The surface covered by this nanobody spans two helical stretches, and the loops beside them, on a helix-turn-helix domain protein from an unclassified Chloroflexota bacterium. It mixes exposed hydrophobic side chains with charges of both signs.

Target sequence: MPQSMASDTSSKAHTPPSLDLYTVAETAAILSVSQKSVFAWIKEGLLPAIRIGPGQKLIRVRRKDLEEFIARQQFPAPNSRPK

Starting nanobody: QVQLQESGGGLVQAGGSLRLSCAASRSISDFLAMNWYRQPPGMQRELVATISSSGFIGYADSVKGRFTISRDRARNTVYLQMNSLKPEDTGVYYCNARLFNRATGSLVDYWGQGTQVTVSS

Computed backbone of the complex, before any changes:
């Protein structure tokens, strides 16, 4: 179903996730955090995300960006972890 | 479901080199990352190097410039080239692979059995 108004929906009823893109729900599971935290990090620019689909309302996290985010958490500078 | 087998460990003099290998029983492109950890005698396991599926590479500060992680996707194998070895590098080295199973929504870590590296002075 095209979504012409909302920009932060986690719905994907009409677009299945691709192998190279993760939904917000999948991202939250991988990071062991709430979806709310994932949305906040995306909004703050800490976790890169893209918008796809008609009206660009579906939020996705590229596999490579998630992998890089995880790796940076494993080798953080002191007191610089994203929140 | 996934087996990881390390090889290439051994006894080496300080200043020497070793190359560790980790062969995976499935395509290494399926993992979010493959990692090398080490456990020095009497200490906690620590992350040494990472290579992500997309090719992002990271190192612990203690090994940066001396160790190089690499991969051969055709052979489903990840390597750790260890140069300028020090006695402090002594420990059991473990290969780790992190898989997100989309069908179950589960994040799973797979571990090899480890390979001993001993660096003598």
């Amino acid at each position: 179903m095209p979504q012409s108004m909302a920009s932060d929906t986690s719905s994907k009823a009409h677009t299945p996730p691709s192998l190279d893109l993760y939904t917000v729900a999948e991202t939250a599971a991988i990071l062991s955090v709430s979806q709310k935290s994932v949305f906040a990090w995306i909004k703050e620019g800490l976790l890169p995300a893209i918008r796809i689909g008609p009206g660009q309302k579906l939020i996705r996290v590229r596999r490579k960006d998630l992998e890089e985010f995880i790796a940076r958490q494993q080798f953080p500078a002191p007191n610089s972890r994203p929140k | 479901q996934v087996q990881l087998q390390e090889s290439g460990g051994g006894l080496v003099q300080a200043g020497g080199s070793l190359r560790l290998s980790c062969a995976a029983s499935r395509s290494i492109s399926d993992f979010l990352a493959m990692n090398w950890y080490r456990q020095p005698p009497g200490m906690q396991r620590e992350l040494v190097a990472t290579i992500s599926s997309s090719g992002f590479i990271g190192y612990a500060d203690s090994v940066k410039g001396r160790f190089t992680i690499s991969r051969d996707r055709a052979r489903n194998t990840v390597y750790l080239q260890m140069n300028s070895l020090k006695p402090e590098d002594t420990g059991v080295y473990y290969c780790n692979a992190r898989l997100f199973n989309r069908a179950t929504g589960s994040l799973v870590d797979y571990w090899g059995q480890g390979t001993q590296v001993t660096v003598s002075s």

Residues are numbered sequentially along each chain, not by an antibody scheme. Nothing here is measured: the structures are computed, and each effect on binding is a judgment drawn from the predicted interface.

At the outset, the binder's CDR2 lies along the target helix running from R63 to A71, CDR3 covers target Y22, E26, A29 and I30, and CDR1 bridges the two. Each variant is built on the current lead, initially this starting design, and compared with it.

The first mutation is F56Y in CDR2, where the phenylalanine rests on target E68 and A71. The modelled interface is plausibly as stable as before, so the lead is unchanged. Tyrosine keeps these contacts while the pose shifts, bringing binder A60 against target F75 and taking binder F100 off target A29. The shared aromatic ring probably does the work.

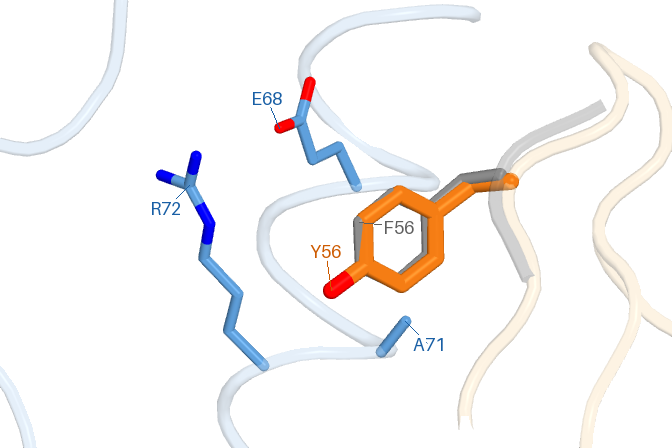
F56Y beside target E68, A71 and R72, with the old side chain gray, the new one orange and the target's residues blue. In every panel, a dashed line is a polar contact in that particular model; the text goes by what most predictions agree on, which may be fewer bonds.

Also in CDR2, S53 hydrogen-bonds to target R63. S53K is expected to weaken binding greatly. The variant has no reliable placement on the target, perhaps because a long, positive side chain now faces an arginine.

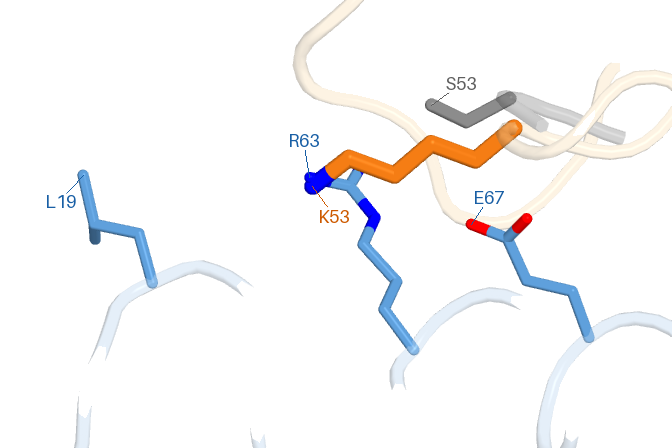
S53K laid onto the earlier pose, near target L19, R63 and E67.

D30L replaces a CDR1 aspartate that only grazes target R63. In the prediction it seems binding-neutral, and it is not kept. L30 hydrogen-bonds to R63 through the backbone, which suggests that the side chain matters little here.

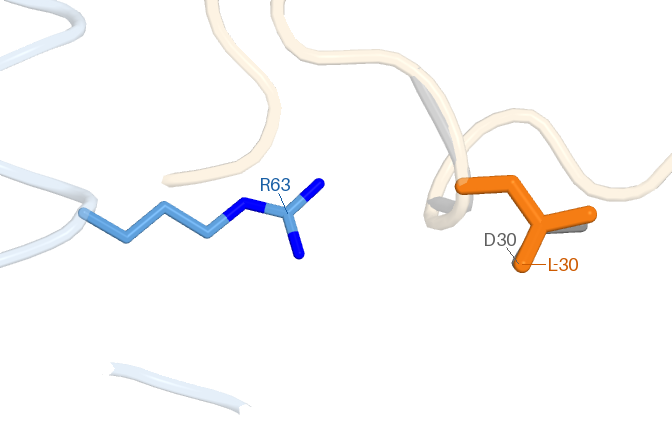
D30L near target R63, with the old binder laid onto the new pose.

Consider S54N, at a CDR2 serine that lies against target K64 and hydrogen-bonds to E67 through both side chain and backbone. Relative to the current lead, predicted affinity is lowered. The pose becomes uncertain; possibly the amide cannot reproduce the hydroxyl's bonding geometry and offers little in exchange.

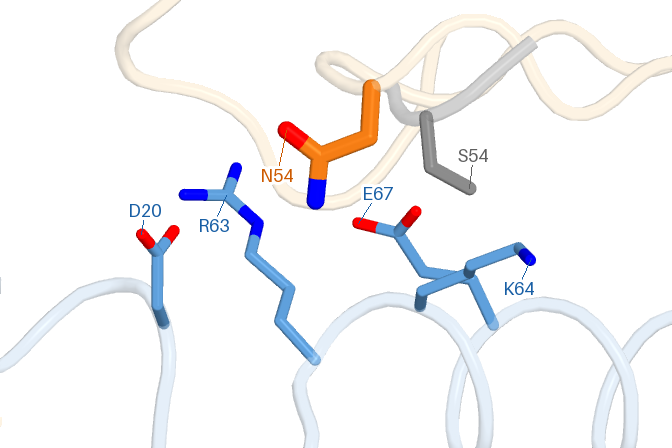
S54N among target D20, R63, K64 and E67.

In CDR3, R102 lies against target P17 and Y22, hydrogen-bonds to the L21 backbone and forms a salt bridge with E26. With R102N, predicted binding gets much worse. No dependable pose emerges, and the likely cause is that asparagine has neither the reach nor the charge to take over these roles.

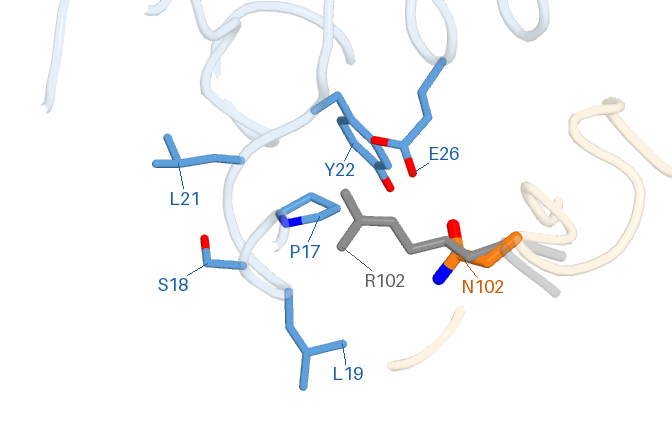
R102N laid onto the earlier pose, near target P17, L21, Y22 and E26.

S52K changes a CDR2 serine that sits against target E67 and hydrogen-bonds to it. The modelled variant falls far short of the current lead, and its position on the target is unresolved. Lysine might pair with glutamate in principle, but it is probably too long for a site so close to the helix.

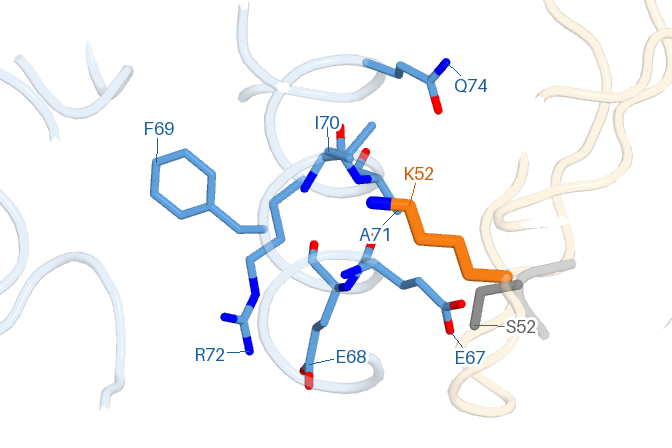
S52K laid onto the earlier pose, along the target stretch from E67 to Q74.

G58Y puts a ring on a CDR2 glycine that just brushes target F75. The computed interface is plausibly less stable. No pose is predicted with assurance, but the ring may lack room, or the binder's backbone may need glycine's flexibility.

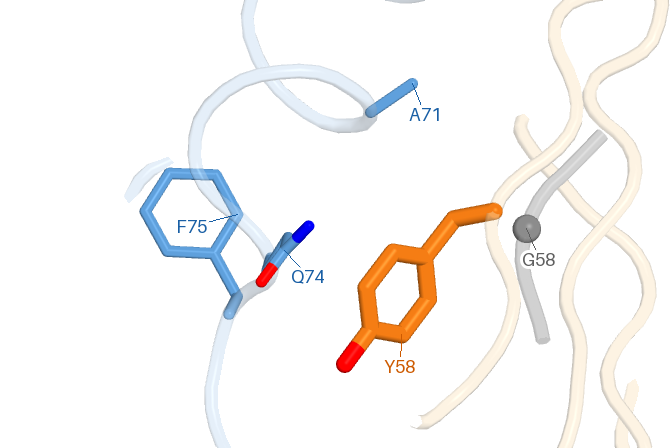
G58Y near target A71, Q74 and F75.

F56D exchanges the ring resting on target E68 and A71 for a carboxylate. It is expected to weaken binding severely. The variant finds no settled pose, presumably because it gives up a broad packing surface and sets a negative charge beside E68.

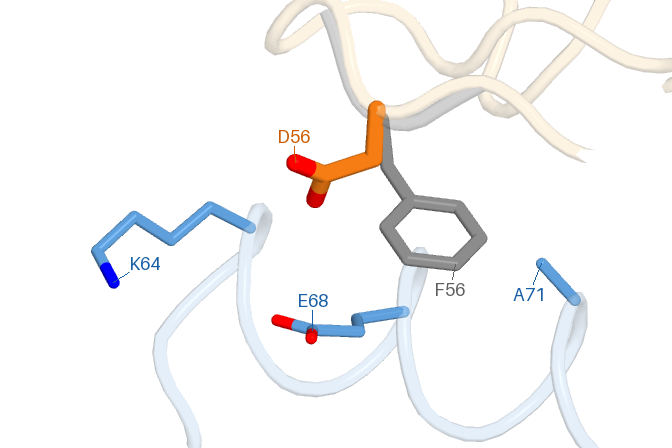
F56D laid onto the earlier pose, near target K64, E68 and A71.

G58W returns to the glycine at the edge of target F75. By prediction, it seems to hurt binding badly. The placement is again doubtful, and a larger penalty for tryptophan than for tyrosine fits the idea of limited space.

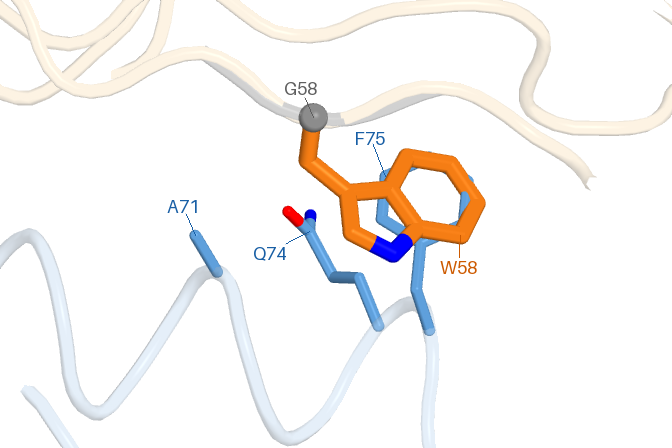
G58W laid onto the earlier pose, near target A71, Q74 and F75.

Take S54D next, at the serine that touches target K64 and bonds to E67. Predicted affinity falls far below that of the current lead. There is no trustworthy pose to inspect, but repulsion from E67 would explain why aspartate fares worse than the similarly shaped asparagine.

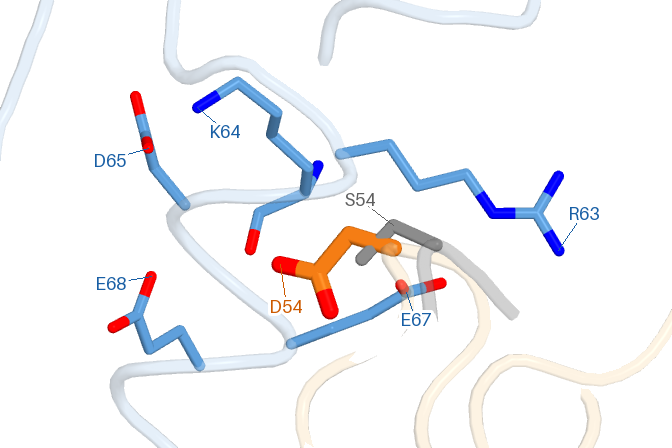
S54D laid onto the earlier pose, near target R63, K64, D65, E67 and E68.

In CDR1, S29 hydrogen-bonds to target R63 through its backbone. With S29T, predicted binding stays about where it was, and the lead keeps its serine. Threonine makes the same bond, so its extra methyl group appears immaterial.

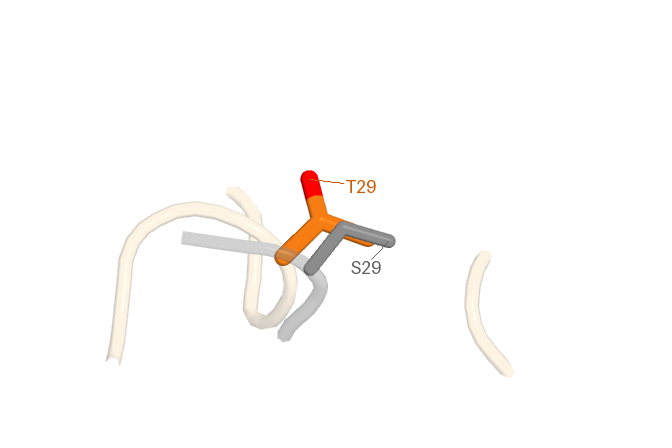
S29T, with no target residue close enough to be drawn.

S53R is another replacement for the serine bonded to target R63. The variant is computed to underperform the current lead by a wide margin. As with lysine, the pose is undetermined, and crowding and like-charge repulsion are both reasonable explanations.

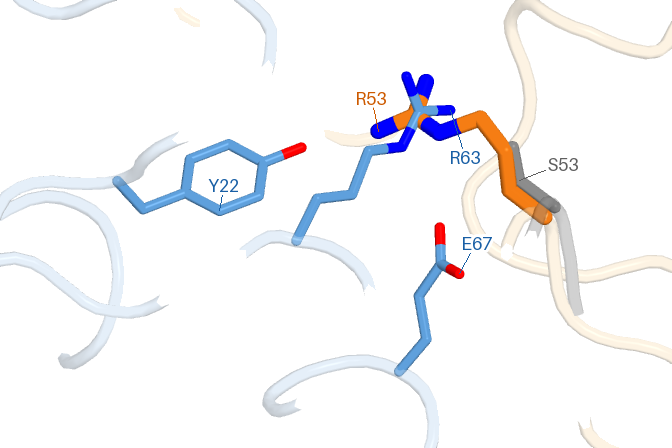
S53R laid onto the earlier pose, near target Y22, R63 and E67.

A33V enlarges a CDR1 alanine that has no consistent contact with the target. The predicted interface is plausibly more stable, and this variant becomes the current lead. V33 reaches target I70, and its neighbors adjust. Binder L32 moves from target Y22 to R63, binder N35 hydrogen-bonds to target Q74, and binder T50 meets target A71. Meanwhile, binder S52 and S53 lose their hydrogen bonds to target E67 and R63, respectively. The added hydrophobic contact and the repacking around it apparently outweigh those losses.

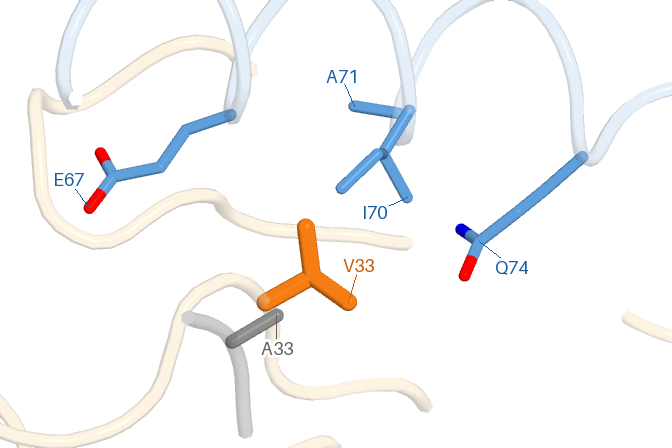
A33V facing target E67, I70, A71 and Q74.

In this new lead, S52 still presses against target E67, though without the hydrogen bond. S52T is expected to improve binding, and it is carried forward with A33V. Threonine touches the same residue, so the contacts do not explain the gain. Its branched side chain may steady the loop while staying far more compact than lysine.

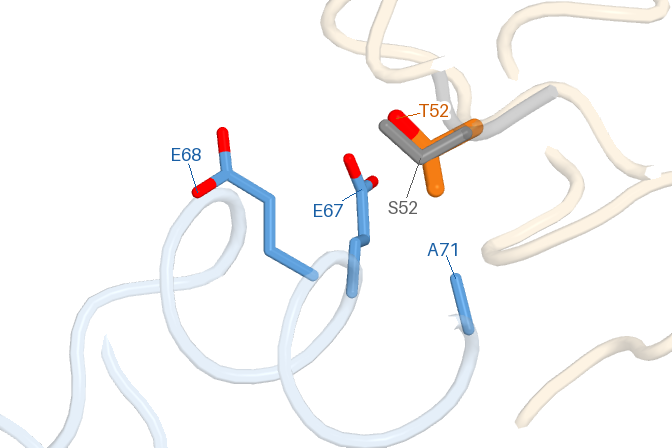
T52 and the serine it replaces, beside target E67, E68 and A71.

G105R alters a CDR3 glycine that skims target A29. In the model it seems neutral for binding, and it is not adopted. Arginine makes equally scant contact, probably because this position lies at the rim of the interface.

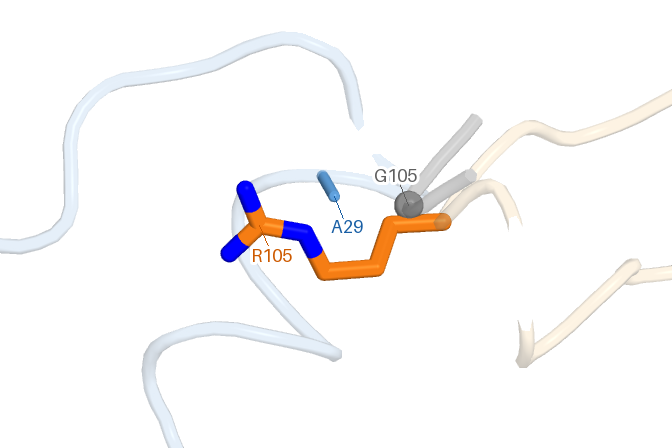
G105R near target A29.

Now consider S54L, at the serine that still touches target K64 and bonds to E67. Predicted affinity rises, making this the current lead, with A33V and S52T retained. Leucine gives up the side-chain hydrogen bond, keeps the backbone one, and nestles against target R63, K64 and E67.

The pose also shifts. Binder T52 and S53 hydrogen-bond to target E67 and R63, respectively, and binder F56 reaches target K64. In exchange, binder S29 and F31 lose their backbone bonds to target R63, and binder V33 leaves target I70. Leucine probably exploits the hydrocarbon stems of the charged target residues, which polar asparagine and aspartate would cover poorly, although those were tried on the starting design.

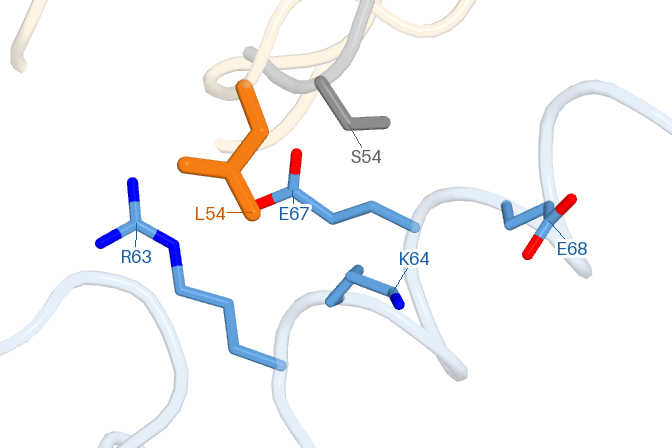
S54L among target R63, K64, E67 and E68.

Binder F56 now lies across target K64, E67 and E68. With F56R, predicted binding gets worse, so phenylalanine stays. Arginine remains against E67 and E68 and forms a salt bridge with E68, but loses K64. An exposed ion pair seemingly cannot repay the loss of the ring, especially with a positive lysine nearby.

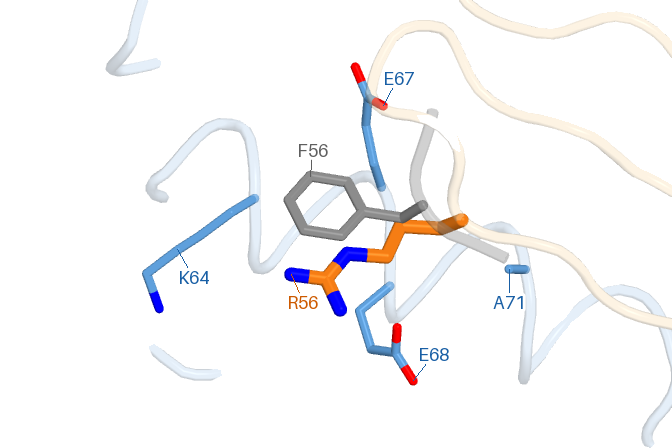
F56R near target K64, E67, E68 and A71.

The best design overall carries A33V, S52T and S54L. It is predicted to bind far better than the starting nanobody, and its interface is modelled with confidence.

Final sequence: QVQLQESGGGLVQAGGSLRLSCAASRSISDFLVMNWYRQPPGMQRELVATITSLGFIGYADSVKGRFTISRDRARNTVYLQMNSLKPEDTGVYYCNARLFNRATGSLVDYWGQGTQVTVSS

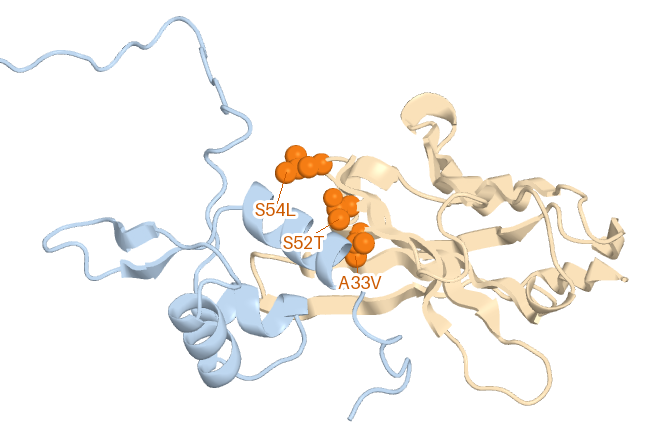
The final complex, with the target pale blue, the binder pale orange and the side chains that differ from the start as orange spheres.

For this target, the predictions favor a close fit of CDR2 to the helix bearing R63, K64, E67 and E68. Binder positions 52 and 53 suit small hydroxyl side chains, threonine and serine, which hydrogen-bond to target E67 and R63. Position 54 favors leucine, and position 56 an aromatic ring, both lying over the stems of charged residues. Valine is preferred to alanine at binder position 33, although its direct contact does not persist.

On the other side of the site, the predictions favor arginine at binder position 102, paired with target E26 and the L21 backbone. Binder L32, F100 and L107 cover target I30, while binder Y37, L47 and Y59 meet the loop around target Q74 and A77; these positions were not varied. The single substitutions tried at binder positions 29, 30 and 105 make little predicted difference.

The changes to avoid, by these predictions, are long positive side chains at binder positions 52 and 53, asparagine or aspartate at 54, either charge at 56, large rings at 58, and shortening R102 to asparagine. Although this surface is rich in charge, the computed gains come from modest additions of nonpolar bulk, and none comes from adding a charge.